Reading a helical binder one mutation at a time: a minibinder against a DUF1949 domain

Our target was a DUF1949 domain-containing protein from Acetobacteraceae, and the sequence shown may be one domain of it. The binder was a minibinder of 80 residues. Every structure and every verdict in this talk is a structure prediction model's opinion of the interface; nothing here was measured at the bench.

The target sequence: GGLVRAYGGTAAECLRTAPSRPLVPMCGLTFHCGFSEHALMRARLLAMDATIEAETFGADGVDLRITLPQAREEEARARITDITRGQAVIRVVEDPDPETH

The starting binder: SDEELEELIEIVKEALQAALESLSPDGSPPGVEYEDGKFYIAVSESVVEILERYVRALQKQLEEELAPDVKIEFEILVVD

Predicted complex (target, then binder):
């Protein structure tokens, strides 16, 4: 492995700094998607700065658990629903961030 | 465009790596390499069936989204 956190820079790129504020309210979501949806789902969620906490591959699809700022929950729900054509059942992870302020 | 294709290749590679990490517990060293339009994916016998289903679904999605003259192929290599 050499893929530790690569900012594979080219084109003289500025860095992208992930927000790391200790008091940002966070939410967690879990859902299932099919194999055909997984790669796009992954790319779209990462592009909106969601963290993928778990990806579990089963016989017919992938179970995901993600964490993201609470302010972006509705956007994430809309993307998940759109990519899965309304088939995903999205559940909120209880107490994903106990430091809600 | 070449930039869009490179980005797509990285997206696919990262998704394949995530699948291998999930299916290959405890750091068995499977690998994903891409060269000249083809992904090479090394896996153990025990996970080949699930990986084949995933790759087949991914390949079908790519064929529906890519221009007809763009080919991305996959080869699964079973390793001990």
């Amino acid at each position: 492995g050499g893929l530790v956190r690569a900012y594979g820079g080219t084109a003289a790129e500025c860095l992208r700094t992930a927000p790391s504020r200790p008091l940002v309210p966070m939410c967690g979501l879990t859902f299932h998607c099919g194999f055909s949806e997984h790669a796009l789902m992954r790319a779209r969620l990462l592009a909106m700065d969601a963290t993928i906490e778990a990806e579990t591959f089963g016989a017919d699809g992938v179970d995901l658990r993600i964490t993201l700022p609470q302010a972006r929950e509705e956007e994430a729900r809309a993307r998940i629903t759109d990519i899965t054509r309304g088939q995903a059942v999205i559940r909120v992870v209880e107490d994903p961030d106990p430091e809600t302020h | 465009s070449d930039e869009e294709l490179e980005e797509l290749i990285e997206i696919v590679k990262e998704a394949l790596q995530a699948a291998l990490e999930s299916l290959s517990p405890d750091g068995s060293p499977p690998g994903v390499e891409y060269e000249d339009g083809k992904f090479y994916i090394a896996v153990s016998e025990s996970v080949v069936e699930i990986l084949e289903r995933y790759v087949r679904a991914l390949q079908k999605q790519l064929e529906e989204e890519l221009a007809p003259d763009v080919k991305i192929e996959f080869e699964i290599l079973v390793v001990d």

The starting design laid two helices against the target. The site they covered had three parts: a helical stretch of the target running from Phe35 to Ala43, two strand residues, Glu55 and Phe57, and a loop at Gly58 and Ala59. Much of that surface is nonpolar, with Phe35, Ala39, Leu40, Ala43 and Phe57 all on offer, but His38 and Arg42 sit among them.

From the binder's helix 1, Ile11 rested on target Ala43, Ala15 on Ala39, and Ala18 on Arg42. Further along, Ala19, Ser22 and Leu23 gathered around Phe57, and the Ser22 side chain also hydrogen-bonded to the backbone of Glu55 and Phe57. From helix 2, Tyr54 touched Phe35, His38 and Phe57 and hydrogen-bonded to His38. Arg53 lay against Phe35 while its side chain hydrogen-bonded to the backbone of Ala59, and Ala57 sat on Phe35 and Ser36.

Mutations were tried one after another, each on the best design so far, which I'll call the parent. As each one comes up, try to guess how it fared.

The first mutant was Ala19Leu, in the middle of the helix 1 face. It scored above the starting design in the predictions, so it became the new parent. Ala19 had touched target Phe57 with a single methyl group; Leu19 touched the same ring with a larger nonpolar side chain. There was a price, since Ser22 lost its hydrogen bond to the Phe57 backbone and Leu23 lost its contact with that ring. The likely gain was greasy surface over Phe57.

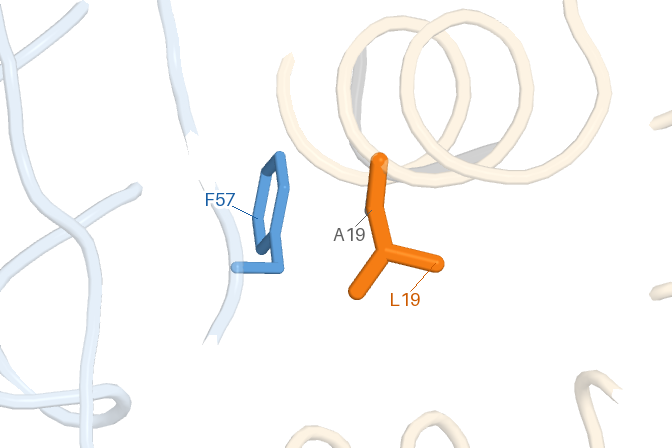
Close-up of Ala19Leu, with the old side chain in gray, the new one in orange and target residue Phe57 in blue; the old binder is laid onto the new pose. Dashes in these pictures mark polar contacts in a single prediction; a bond that most other predictions lack is treated as absent in the text.

Next came Arg53Trp, on helix 2. Its computed binding went down sharply, and Ala19Leu remained the parent. Arg53 had lain against target Phe35 and hydrogen-bonded to the backbone of Ala59. Trp53 kept no steady contact with the target, and the whole binder shifted in the model. Tryptophan is large and aromatic but lacks arginine's charge and most of its hydrogen-bonding capacity, which may be why it could not stand in here.

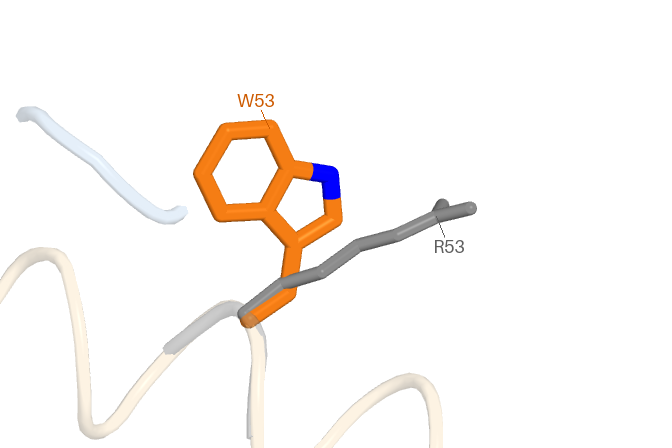
Close-up of Arg53Trp, the old binder laid onto the new pose, with no target residue close enough to be drawn.

Glu65Ile, near the end of helix 2, followed. It was predicted to bind about as well as the parent, which therefore stayed. Neither the glutamate nor the isoleucine made steady contact with the target, so trading a charge for a greasy side chain changed little that the model could register.

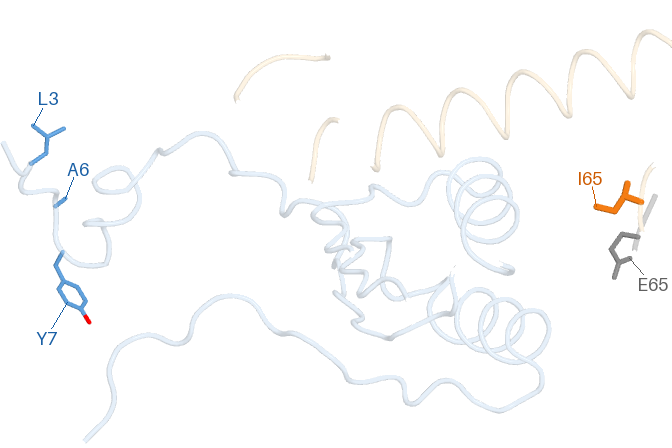
Close-up of Glu65Ile, with target residues Leu3, Ala6 and Tyr7 drawn.

Another mutant carried Gln17Glu, on helix 1. The modelled interface neither improved nor deteriorated noticeably, and the parent was kept. Residue 17 had no steady contact with the target before or after. The mutation adds a negative charge to a side chain of nearly the same size, and away from the contact surface that charge seems to have had little to act on.

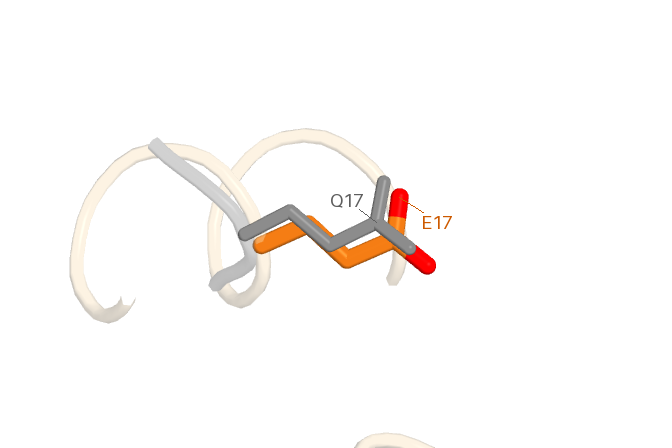
Close-up of Gln17Glu, with no target residue close enough to be drawn.

Then the mutation was Ala15Thr, also on helix 1 but on the face toward the target. It was predicted to be very harmful, and the parent stood. Ala15 had rested directly on target Ala39, one small side chain against another. With threonine there, the model could no longer settle on where the binder sat, so there are no new contacts to read. Threonine is bulkier and carries a hydroxyl, and a plausible inference is that this close spot had no room for it.

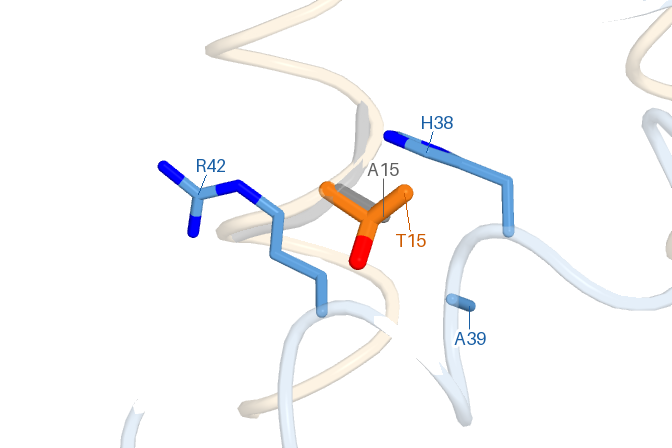
Close-up of Ala15Thr, the mutant laid onto the earlier design's pose, with target residues His38, Ala39 and Arg42 drawn.

Leu62Val, on helix 2, was predicted to be harmless: level with the parent, and not carried forward. Leucine and valine are both nonpolar, valine being slightly smaller, and neither held a steady contact with the target at this position. The interface had little reason to notice the exchange.

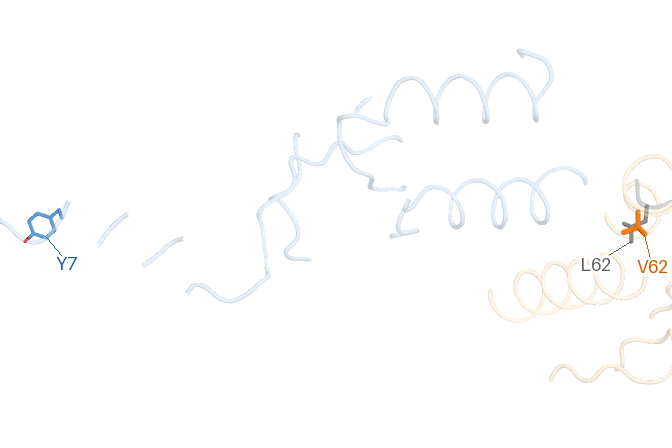
Close-up of Leu62Val, with target residue Tyr7 drawn.

The next mutant returned to position 19 with Leu19Phe. It scored far below the parent in the computed ranking, and Leu19 was retained. Phe19 still touched target Phe57, so the contact itself survived. Its surroundings did not: Ser22 lost its hydrogen bond to the backbone of Glu55, and Tyr54 came away from Phe57. Taken with the earlier step from alanine to leucine, this suggests that extra nonpolar bulk helps here only up to a point, and that an aromatic ring overfills the space.

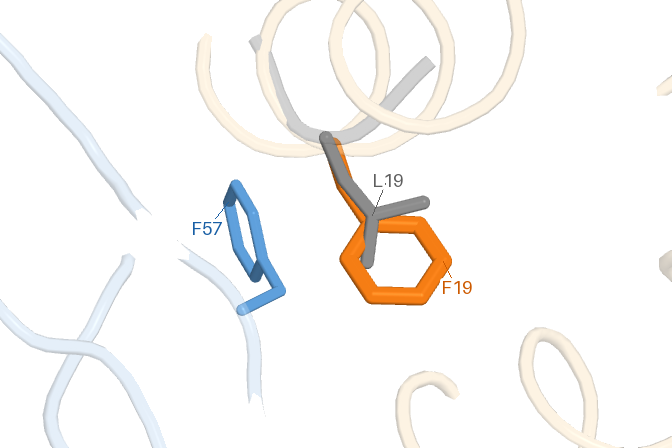
Close-up of Leu19Phe, with target residue Phe57 drawn.

Gln61Glu, on helix 2, came after that. Computed binding was essentially unchanged, and the parent stayed in place. Gln61 had made only marginal contact with target Ser36, and Glu61 did the same. The two side chains are close in size, and the added negative charge apparently found neither a strong partner nor a serious clash.

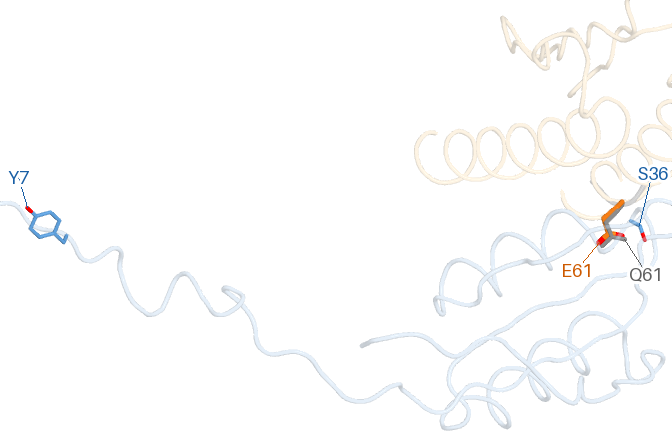
Close-up of Gln61Glu, with target residues Tyr7 and Ser36 drawn.

Tyr54Asn, in the middle of the helix 2 face, was tried next. The modelled interface deteriorated badly, and Tyr54 was kept. This tyrosine had touched Phe35, His38 and Phe57 on the target and hydrogen-bonded to His38. With asparagine in its place, the model gave no trustworthy placement of the binder. Asparagine is polar but small and has no aromatic ring, so it probably could not cover the same nonpolar surface.

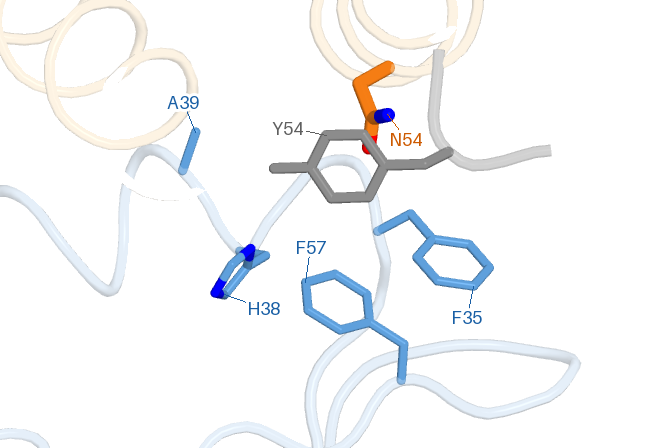
Close-up of Tyr54Asn, with target residues Phe35, His38, Ala39 and Phe57 drawn.

Leu66Phe sat in the loop just after helix 2. It was predicted to bind neither better nor worse than the parent, which carried on unchanged. The larger aromatic side chain reached no steady contact with the target, and leucine had none to lose. Both are nonpolar, so the swap looks neutral on both counts.

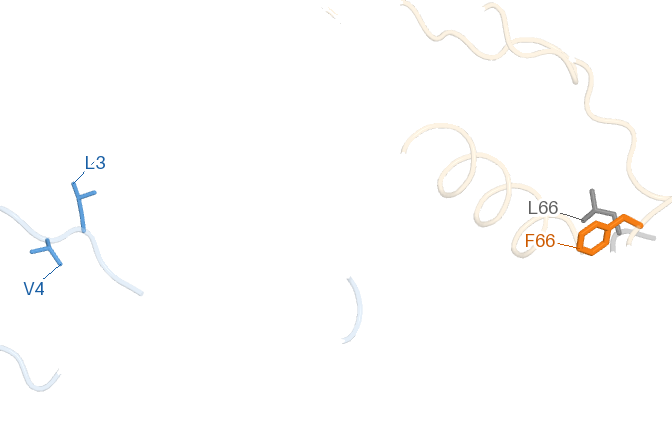
Close-up of Leu66Phe, with target residues Leu3 and Val4 drawn.

Position 61 came up again with Gln61Met. This mutant was predicted to bind better, and it became the parent, now carrying Ala19Leu and Gln61Met together. Where glutamine had only grazed target Ser36, Met61 lay against Leu40. Other binder residues gained contacts as well: Ile11 on Leu40, Ile50 on Phe57, and Arg53 on Ala59. Tyr54 lost its contact with Phe57. A flexible, nonpolar side chain meeting a leucine is a reasonable explanation for the gain.

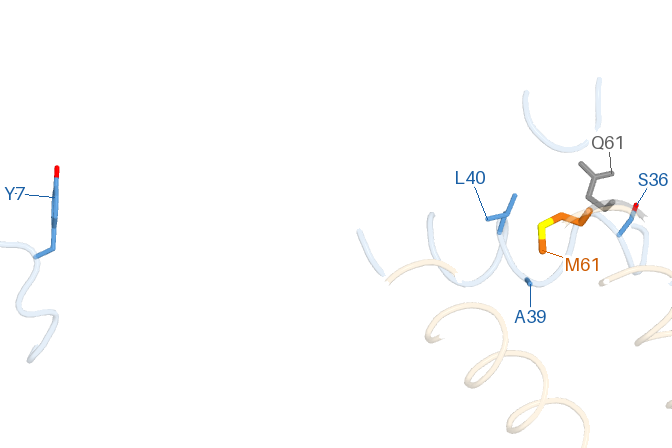
Close-up of Gln61Met, with target residues Tyr7, Ser36, Ala39 and Leu40 drawn.

Ile11Trp, toward the start of helix 1, was then tested on the new parent. It scored below it in the predictions and was dropped. Ile11 had touched target Ala39, Leu40 and Ala43; Trp11 kept Leu40 and Ala43 but not Ala39. Tyr54 regained Phe57, yet Met61 and Glu65 both lost Leu40, and Arg53 lost its packing on Ala59. The bulk of tryptophan may have pushed its neighbors off Leu40.

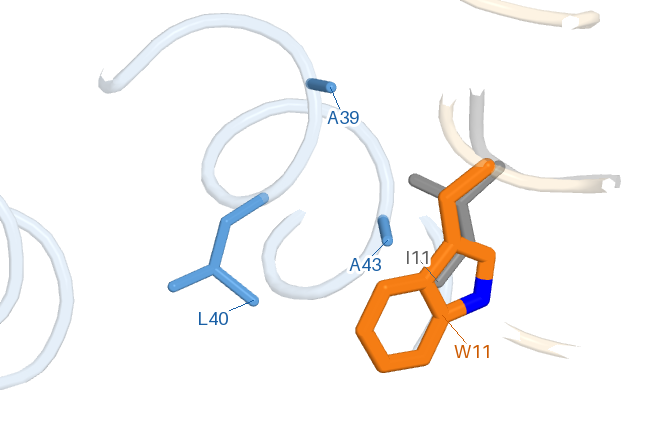
Close-up of Ile11Trp, with target residues Ala39, Leu40 and Ala43 drawn.

Ala18Val, on helix 1, was the following mutant. Its computed binding matched the parent's closely, and the parent remained. Val18 kept the contact with target Arg42 and added one with Phe57. Against that, Ile50 lost Phe57 and Arg53 lost its packing on Ala59. A modest increase in nonpolar size seems to have been absorbed, with contacts traded rather than gained.

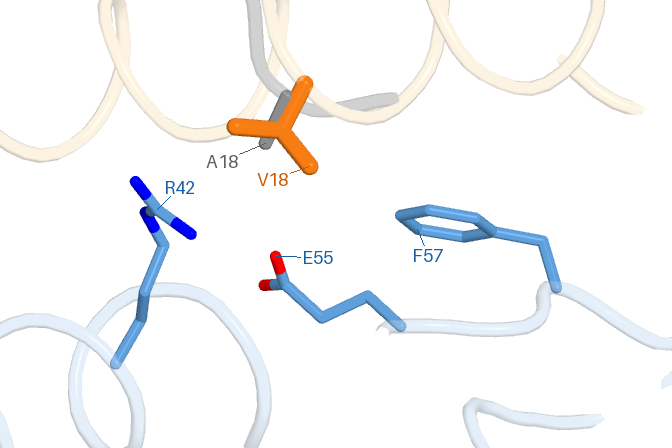
Close-up of Ala18Val, with target residues Arg42, Glu55 and Phe57 drawn.

Glu14Gln, one turn earlier on the same helix, was predicted to make no real difference, so the parent was unchanged. Glu14 had only light contact with target Arg42, and so did Gln14. Opposite charges might have been expected to matter here, but removing the negative one cost nothing visible, which suggests that the attraction was weak in this model.

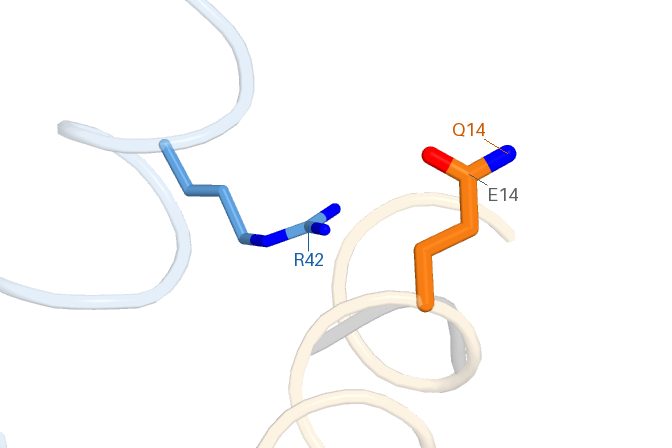
Close-up of Glu14Gln, with target residue Arg42 drawn.

Glu21Arg reversed a charge on helix 1. The mutant came out on a par with the parent in the modelling and was not adopted. Neither side chain made steady contact with the target. Arg53 did lose its packing on Ala59, but the prediction barely responded. Away from the contact surface, even a full swap of charge appears to have been tolerated.

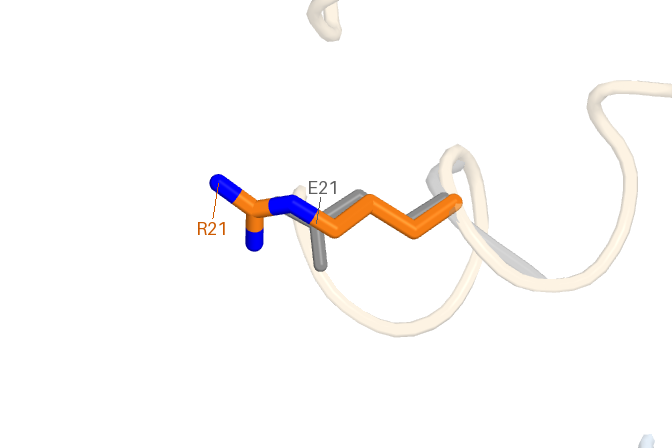
Close-up of Glu21Arg, with no target residue close enough to be drawn.

Met61Asp put a short, charged side chain at position 61. It was predicted to bind worse than the parent, and Met61 was kept. Asp61 touched target Ser36 instead of Leu40, and the binder shifted in the model. Ile11 and Glu65 lost Leu40 too, and Arg53 lost its packing on Ala59, while Tyr54 picked up Phe57. A small, negatively charged group is a poor replacement for methionine beside a leucine, which probably accounts for much of the drop.

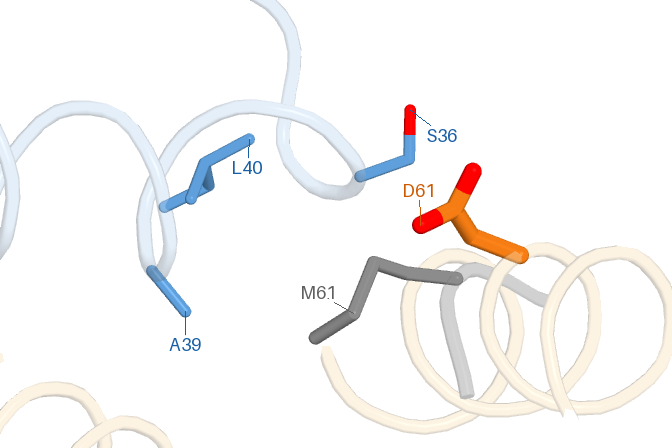
Close-up of Met61Asp, with target residues Ser36, Ala39 and Leu40 drawn.

Ala18Leu revisited position 18 with a longer side chain. Computed binding went down by a large margin, and Ala18 stayed. On paper the contacts looked richer, since Leu18 touched target Arg42, Glu55 and Phe57 where alanine had touched only Arg42. The contact list therefore doesn't explain the result. Given that valine was tolerated here, crowding by the larger leucine is a fair guess, but only a guess.

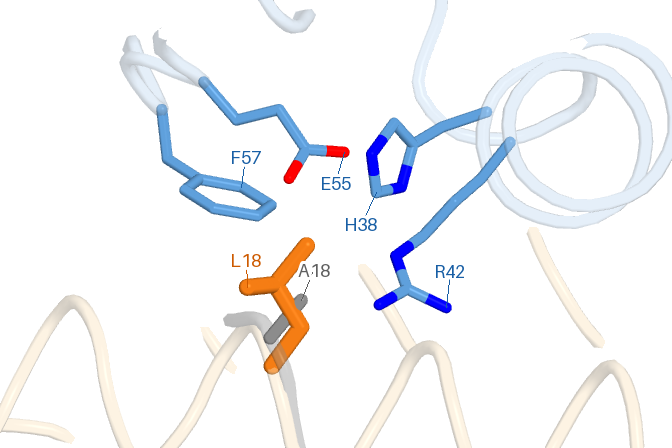
Close-up of Ala18Leu, with target residues His38, Arg42, Glu55 and Phe57 drawn.

Glu14Met brought a nonpolar side chain to position 14. It was predicted to be harmless, no better and no worse than the parent, which stayed as it was. Met14 made the same light contact with target Arg42 as glutamate had, and Arg53 lost its packing on Ala59. With glutamine also neutral here, the position seems indifferent to charge and polarity alike.

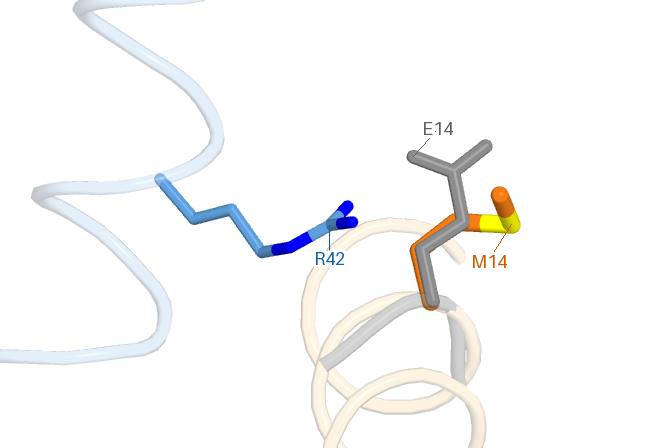
Close-up of Glu14Met, with target residue Arg42 drawn.

Leu58Phe, on helix 2, was the next mutant. It scored far below the parent in the predictions and was set aside. Leu58 had only grazed target Ala39, whereas Phe58 pressed on both Ser36 and Ala39. Tyr54 also gained Phe57. In exchange, Ile11, Met61 and Glu65 all lost Leu40, with Met61 moving to Ser36. The bigger aromatic ring probably claimed space that the neighboring side chains needed.

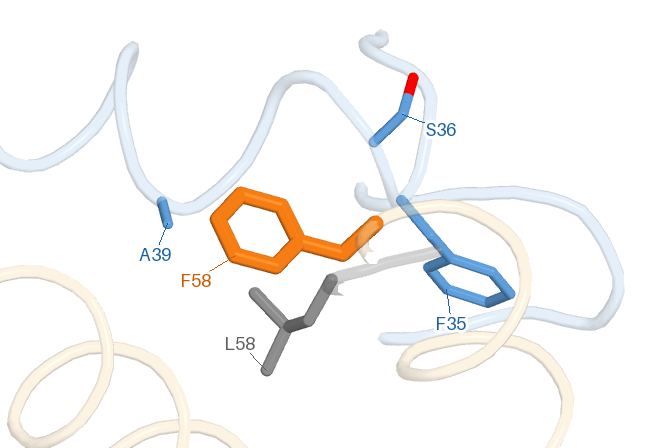
Close-up of Leu58Phe, with target residues Phe35, Ser36 and Ala39 drawn.

That was the last mutant, so the parent at this point was the overall best: the starting design plus Ala19Leu and Gln61Met. It was predicted to bind better than the start, and the model was confident in its interface.

The final binder: SDEELEELIEIVKEALQALLESLSPDGSPPGVEYEDGKFYIAVSESVVEILERYVRALQKMLEEELAPDVKIEFEILVVD

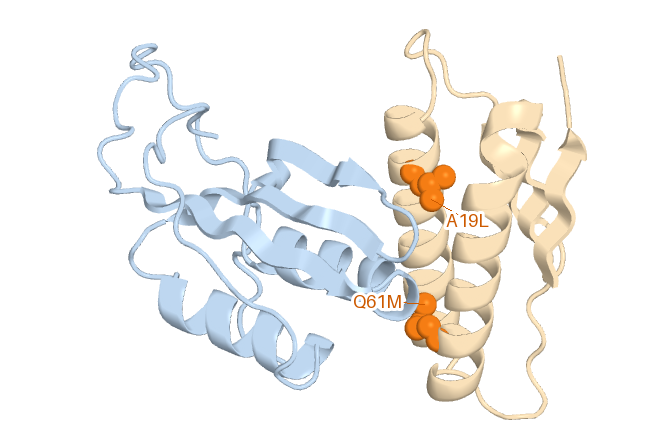
The whole final complex, with the target in pale blue, the binder in pale orange and the side chains that differ from the start shown as orange spheres.

So what does this target want from a binder? The predictions favor nonpolar side chains of the right size over its greasy patches. Facing Phe57, position 19 did best with leucine; alanine was weaker and phenylalanine much worse. Facing Leu40, position 61 favored methionine, with glutamine and glutamate weaker and aspartate a step down from methionine. Position 11 favored isoleucine over tryptophan.

They also favor keeping small residues where the helices come close. At position 15, alanine against Ala39 should stay, since threonine cost the model its pose. At position 18, alanine or valine served, but leucine did not. At position 58, leucine was preferred to phenylalanine, even though the ring made more contacts.

Two residues on helix 2 look like anchors. Tyr54 offers an aromatic ring to Phe35 and a hydrogen bond to His38, and Arg53 reaches the backbone of Ala59. Each was tested with only one replacement, so we know that asparagine and tryptophan failed in the model, not that nothing else would do. Arg53's packing on Ala59 seems less important, because it vanished in several mutants that scored level with the parent.

Positions 14, 17, 21, 62 and 66 tolerated what was tried, as did 65 before methionine arrived at 61. They look like places to adjust other properties, not to seek affinity. Above all, the predictions warn against counting contacts: a larger side chain can touch more of the target and still spoil the fit around it.